A binder for this site on the DUF2958 domain-containing protein from Coriobacteriia has to cover aromatic and aliphatic side chains while accommodating nearby glutamates and an exposed strand edge. The binder here is a nanobody. Every structure and binding effect below is a model's prediction, plausible but unmeasured.

Target sequence: MPSGPMDEGSEEMQKLVTKAIEGKAPALYETDIEGRDPFEAVAVAHYFSVFNGWDWYMTEYDPASRMAYGFVNGLEGEFGYFSIAEFEQANKAAGFELIERDAYWRPRRLSDIDRIG

Starting nanobody: QVQLQESGGGLVQAGDSLRLSCAASGRTDNIQLMGWFRQAPGKEREFVAGIIWSDGTTHYADFVKGRFTISRDNVKNTVYLQMNSLKPEDTAVYYCAALEISTGGRRVHLRFYWGQGTQVTVSS

Predicted structure:
């Protein structure tokens, strides 16, 4: 069985925001376009947790504050802000990637995501 | 703050059953999920079972294979893990976890709480 990235047994965690994501993500408020359906915004990253089955779709990101904006598909689907720093803190406290970045995610509009129902 | 207290661990023989309990106290209004993780010596902590507080929906790790059942008591803010057909590989410290999710000003805030753990040892 091939080893995964976590076989190294180190404190290294999957990066939740890569340089590619930083380069693609609009700044906070940049997807707030008057007259446009907010579901036309592009999700540049997708995060999920096996613990609760939640999904977070990032449409905006600020590297300085490490705050993201996007669609949160949890108990109810809603737009909101979420902190990448809080995700990192949760993973560190857990000792594993409780919240994962979807490594196979390809950017696409929120309206094109089947799970957002 | 939320405090979690586990109980029910112990030393048993392969094939035996144990029931773990975890009581949550403190500010529990925003607890959305409670569940169990385990950590064997030299291994990473791994998910075992979880229960969504609002509707009772359960999730299990694949290795459980129907041997464990998570349940809850909403009045006591307590979750249980019924562990049947225990195997030596189930030996681990079992940790209760709670996930607090709160929203305000359109911000989703996450916080996890952990118990101290309870030892389960299964001898062959």
């Amino acid at each position: 069985m091939p080893s995964g990235p976590m076989d190294e047994g180190s404190e290294e965690m999957q990066k939740l925001v890569t340089k590619a994501i930083e380069g693609k993500a609009p700044a906070l408020y940049e997807t707030d376009i008057e007259g446009r359906d907010p579901f036309e915004a592009v999700a540049v990253a997708h995060y999920f947790s096996v613990f609760n089955g939640w999904d977070w779709y990032m449409t905006e990101y600020d590297p300085a504050s490490r705050m993201a904006y996007g669609f949160v598909n949890g108990l109810e689907g809603e737009f909101g802000y979420f902190s990448i720093a809080e995700f990192e803190q949760a993973n560190k406290a857990a000792g594993f990637e409780l919240i994962e970045r979807d490594a196979y995610w390809r950017p696409r509009r929120l309206s094109d995501i089947d799970r957002i129902g | 703050q939320v405090q979690l207290q586990e109980s029910g661990g112990g030393l048993v023989q392969a094939g035996d059953s144990l029931r773990l309990s975890c009581a949550a106290s403190g500010r529990t209004d925003n607890i959305q999920l409670m569940g169990w993780f385990r950590q064997a010596p030299g291994k990473e902590r791994e998910f075992v079972a979880g229960i969504i507080w609002s509707d009772g929906t359960t999730h299990y790790a694949d290795f459980v294979k129907g041997r464990f059942t998570i349940s809850r008591d909403n009045v006591k803010n307590t979750v249980y893990l019924q562990m049947n057909s225990l195997k030596p590989e189930d030996t681990a410290v079992y940790y209760c976890a709670a996930l607090e999710i709160s929203t305000g000003g359109r911000r989703v805030h996450l916080r996890f709480y952990w118990g101290q753990g309870t030892q389960v040892t299964v001898s062959s």

Numbering is sequential along each chain, with no antibody scheme. Residues belong to the nanobody unless marked as the target's. Initially, CDR3 pairs its backbone with target Y81 and reaches the helix bearing target E86 and A90, while CDR1 and framework residues cover target F51. Each variant is compared with the parent, the best design so far.

## Variant 1: I52V

With I52V, the binder is predicted to grip the target far better. In CDR2, isoleucine only grazes target N52 and L75, whereas valine rests against target N52. Elsewhere, L110 gains target I99 and T103 gains target W54, so the smaller side chain may let the whole interface settle. This becomes the parent.

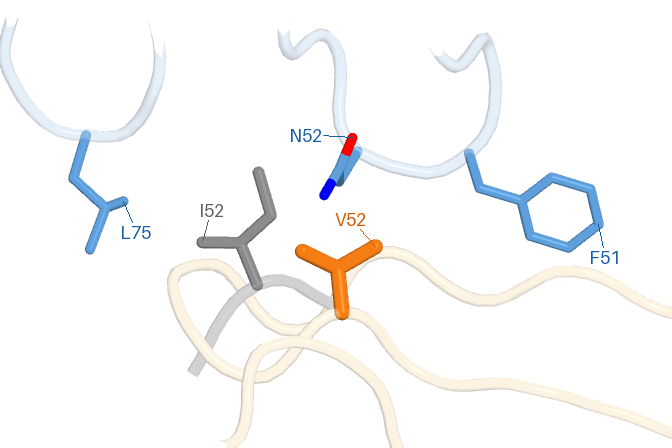
I52V near target F51, N52 and L75, with the old side chain gray, the new one orange and target residues blue. Dashes in these pictures mark polar contacts in a single prediction; the text follows the consensus of the predictions, so the two can differ.

## Variant 2: Q32S+F112V

Q32S+F112V produces a large predicted loss in binding. In the parent, CDR1's Q32 lies against target W54, and CDR3's F112 covers target A90, A93, A94 and L98. Both side chains shrink, and the model cannot place the variant reliably. Either change could be responsible, and both are dropped.

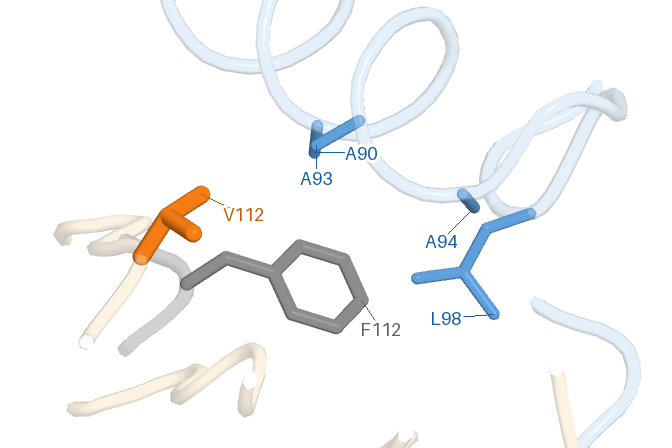
F112V beside target A90, A93, A94 and L98.

## Variant 3: H59W+R106W

Flag on H59W+R106W: predicted affinity is about unchanged. In CDR2, W59 still touches target F51 but loses histidine's hydrogen bond to its backbone. In CDR3, W106 keeps the backbone pairing with target Y81 and adds nonpolar contact there. Gains and losses may cancel, and the parent stays.

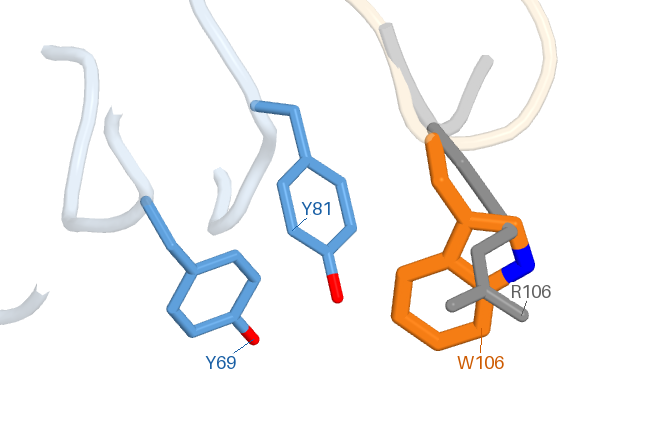
R106W beside target Y69 and Y81.

## Variant 4: H59F+T103K

With H59F+T103K, the modelled grip improves. F59 stays against target F51 without the hydrogen bond. In CDR3, position 103 trades contact with target W54 for a salt bridge to target E78. Charge pairing is a plausible contributor, though this variant cannot separate the changes. Both carry forward.

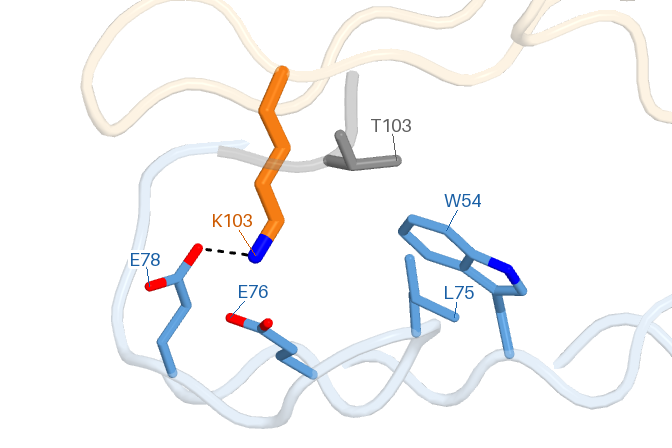
T103K with target W54, L75, E76 and E78.

## Variant 5: F59R+F112R

Introduced into the parent, F59R+F112R sharply weakens predicted binding. Charged side chains replace the rings touching target F51 and the target's A90–A94 helix, and no dependable complex emerges. Burying charge on either nonpolar patch is probably costly. The parent stays.

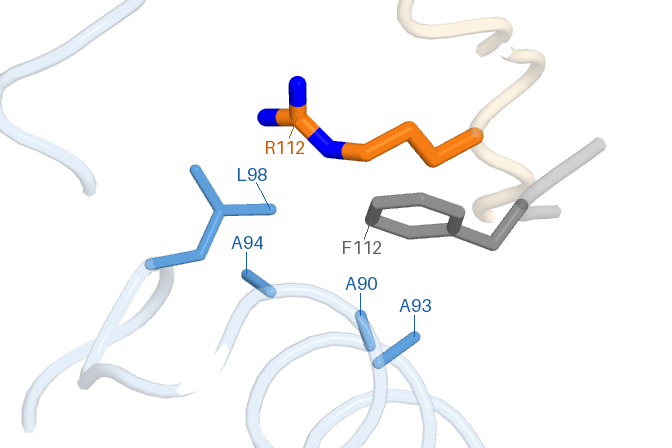
F112R beside target A90, A93, A94 and L98.

## Variant 6: R106V+F112V

Flag on R106V+F112V: a large affinity loss is predicted. The parent's R106 lies along target Y81 and F112 covers the target helix, but the variant's placement is uncertain. F112V now appears in two such results, suggesting valine is too short here, although it is never tested alone. Neither change is kept.

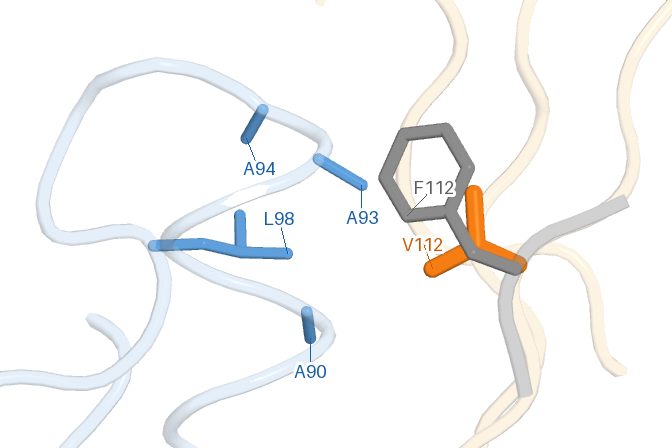
F112V near target A90, A93, A94 and L98.

## Variant 7: L33A+V108L

With L33A+V108L, the binder is expected to grip worse. CDR1's A33 still touches target F51, and CDR3's L108 keeps valine's contacts with target V72 and Y81. However, F59 loses target F51 as framework F37 and F47 shift onto it. Trimming L33 may disturb this cluster, but the cause is unresolved. The parent stays.

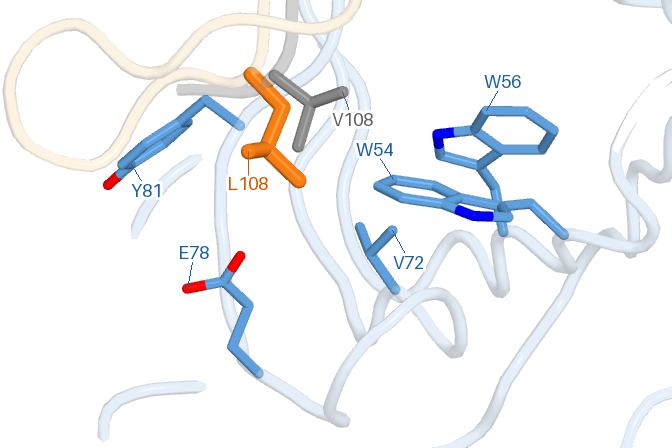
V108L among target W54, W56, V72, E78 and Y81.

## Variant 8: K103R+G104D

K103R+G104D produces a predicted gain in binding. Arginine keeps the salt bridge to target E78 and adds a hydrogen bond to the backbone of target F79, as its several donor groups allow. R106 also gains a hydrogen bond to target Y69. Neither residue at CDR3 position 104 contacts the target steadily, so its role is unclear. Both changes enter the parent.

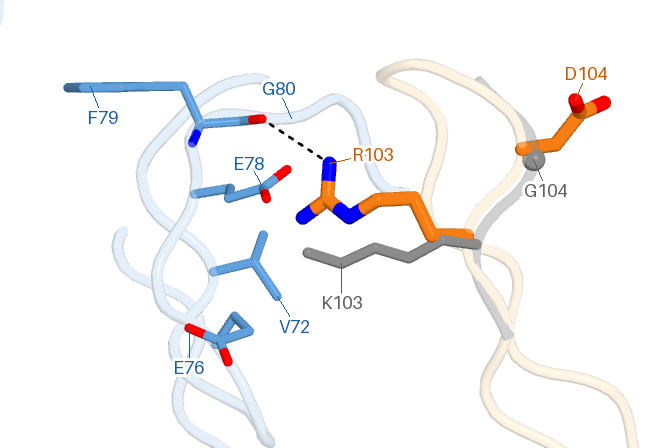
K103R+G104D near target V72, E76, E78, F79 and G80.

## Variant 9: R106L+L110I

Flag on R106L+L110I: little change in affinity is expected. L106 loses the bond to target Y69 but keeps the pairing with target Y81, which needs only backbone atoms. In CDR3, I110 retains leucine's contacts with target W56, F87 and I99 and its backbone hydrogen bond to target E86. The main interactions survive, and the parent stays.

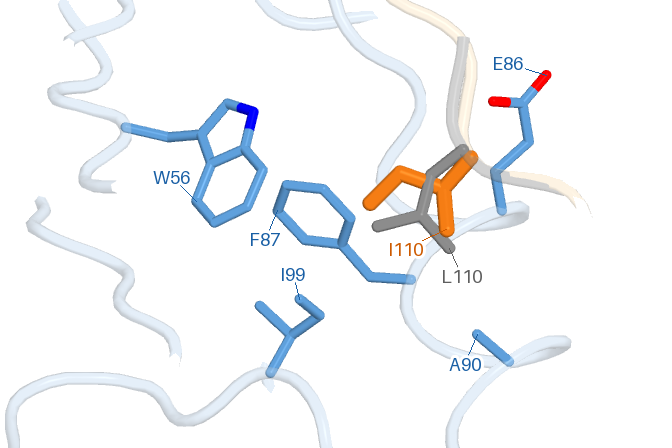
L110I among target W56, E86, F87, A90 and I99.

## Variant 10: R103T

With R103T, the predicted grip weakens. Threonine can hydrogen-bond to target E78, but the salt bridge and the bond to target F79 disappear. This single change shows that arginine is preferred, probably for its charge and reach. R103 is retained.

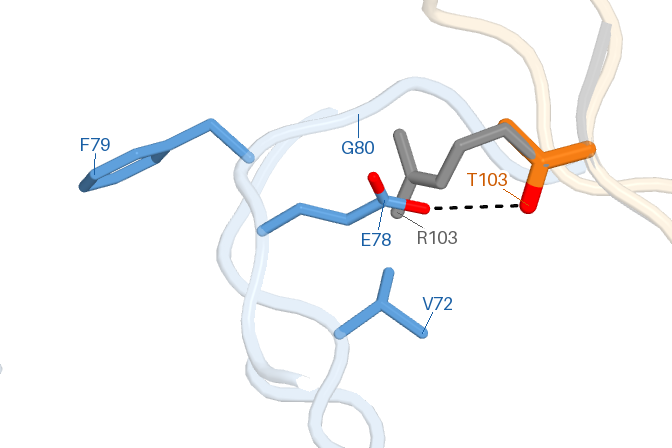
R103T beside target V72, E78, F79 and G80.

## Variant 11: L33D+V52I

Introduced into the parent, L33D+V52I causes a large loss in modelled binding. D33 puts a carboxylate against nonpolar target F51. I52 touches target F51 and N52, where valine only brushes the former, yet it reverses the gainful change of variant 1. Both changes plausibly hurt, and neither is kept.

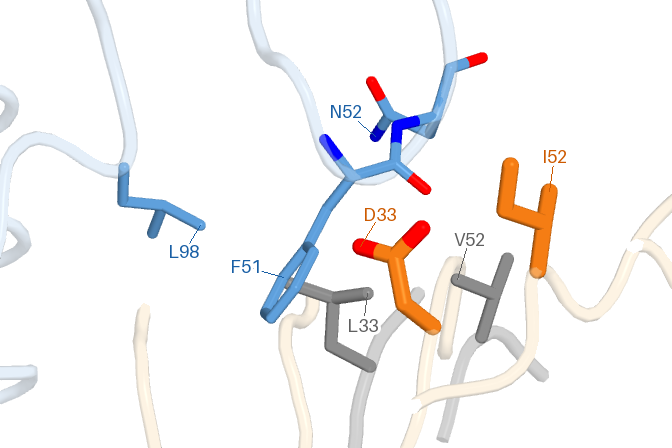
L33D+V52I near target F51, N52 and L98.

## Variant 12: L110G+F112E

Flag on L110G+F112E: predicted affinity falls steeply. Glycine removes the side chain nestled among target W56, F87 and I99, while glutamate brings charge to target A93, A94 and L98. The model finds no convincing arrangement, consistent with lost hydrophobic anchoring. The parent stays.

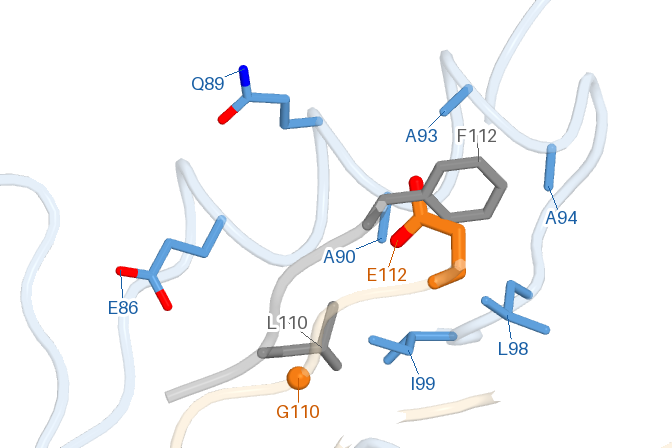
L110G+F112E near target E86, Q89, A90, A93, A94, L98 and I99.

## Variant 13: R103H+R107N

With R103H+R107N, the binder is predicted to grip far worse. H103 has a hydrogen bond to target E78 in place of the salt bridge. In CDR3, N107 loses arginine's bridge to target E86 and scarcely reaches target M67 and Y81. R111 picks up a bridge to target E86, apparently without compensating. Both changes are dropped.

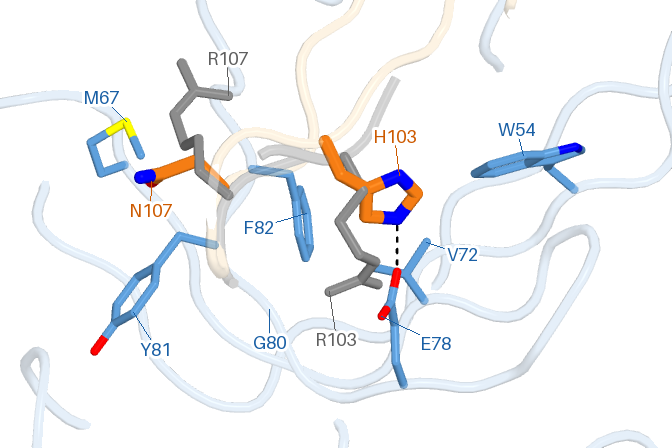
R103H+R107N with target W54, M67, V72, E78, G80, Y81 and F82.

## Variant 14: R107F+V108S

R107F+V108S produces a large predicted loss in binding. F107 still lies against target M67 and Y81 but cannot form the salt bridge to target E86. S108 exchanges nonpolar contact with target V72 for a hydrogen bond to target W56, which L110 no longer touches. Lost charge pairing and poorer burial may both matter. The parent stays.

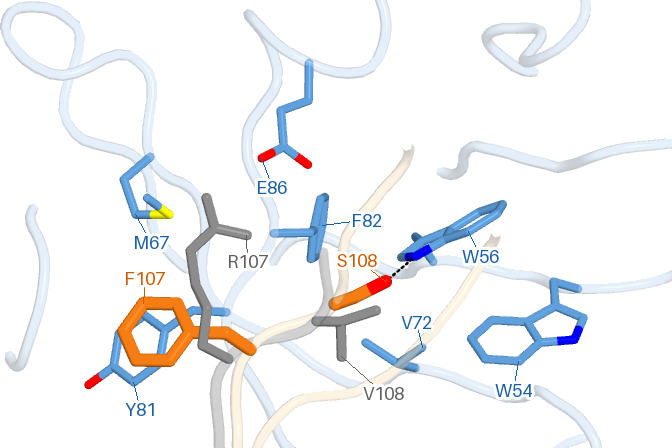
R107F+V108S with target W54, W56, M67, V72, Y81, F82 and E86.

## Variant 15: F59H+R103T

Flag on F59H+R103T: a large drop in affinity is expected. H59 regains its backbone bond to target F51, but T103 hardly meets target E78, and I101 and L110 lose target W56. The drop exceeds that of R103T alone, suggesting phenylalanine suits position 59 better than histidine. Neither change is kept.

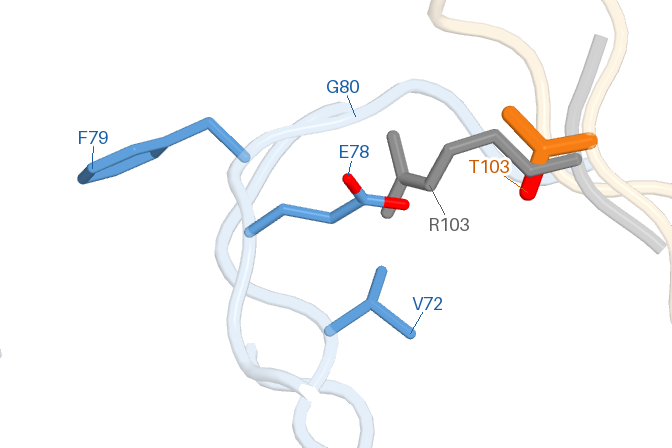
R103T near target V72, E78, F79 and G80.

## Variant 16: V108F+F112M

With V108F+F112M, the modelled grip improves. F108 keeps valine's contacts with target V72 and Y81 and extends to target W54, E78 and G80. M112 touches target A90 instead of target A93, A94 and L98, and framework R45 gains a hydrogen bond to the backbone of target A93. The ring may fill spare room, though neither change is isolated. Both carry forward.

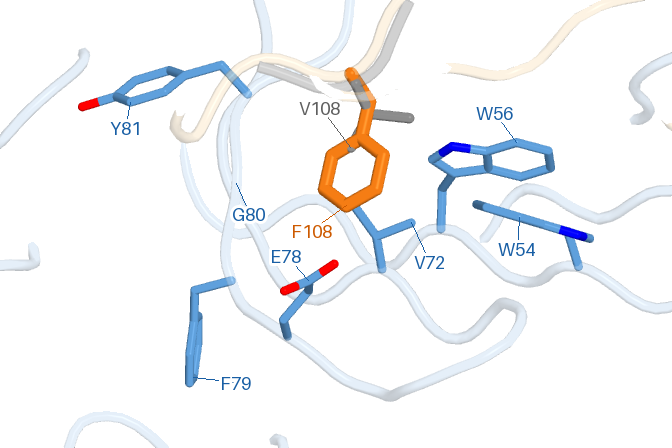
V108F among target W54, W56, V72, E78, F79, G80 and Y81.

## The resulting design

Variant 16 is the best overall, with a confidently modelled interface and far better predicted binding than the start. It carries I52V+H59F+T103R+G104D+V108F+F112M.

Final nanobody: QVQLQESGGGLVQAGDSLRLSCAASGRTDNIQLMGWFRQAPGKEREFVAGIVWSDGTTFYADFVKGRFTISRDNVKNTVYLQMNSLKPEDTAVYYCAALEISRDGRRFHLRMYWGQGTQVTVSS

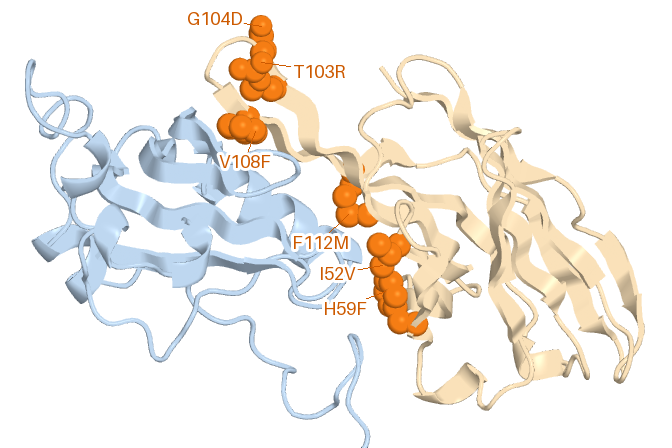
The final complex, with the target pale blue, the binder pale orange and side chains that differ from the start as orange spheres.

## What the target wants

The predictions favor a CDR3 that pairs with target Y81 through the backbone at 106 and 108, with a fairly permissive side chain at 106. They favor arginine at 103 for target E78 and, less directly, at 107 for target E86.

Nonpolar side chains appear to carry the rest: phenylalanine at 108 near target W54 and V72, leucine or isoleucine at 110 against target W56, F87 and I99, and phenylalanine or methionine at 112 on the helix. Around target F51, the preferred set is L33, F59 and valine rather than isoleucine at 52.

The predictions argue against removing either salt bridge, adding charge at 33, 59 or 112, and using small side chains at 33, 110 or 112. Most of these warnings rest on paired changes, so individual blame remains an inference.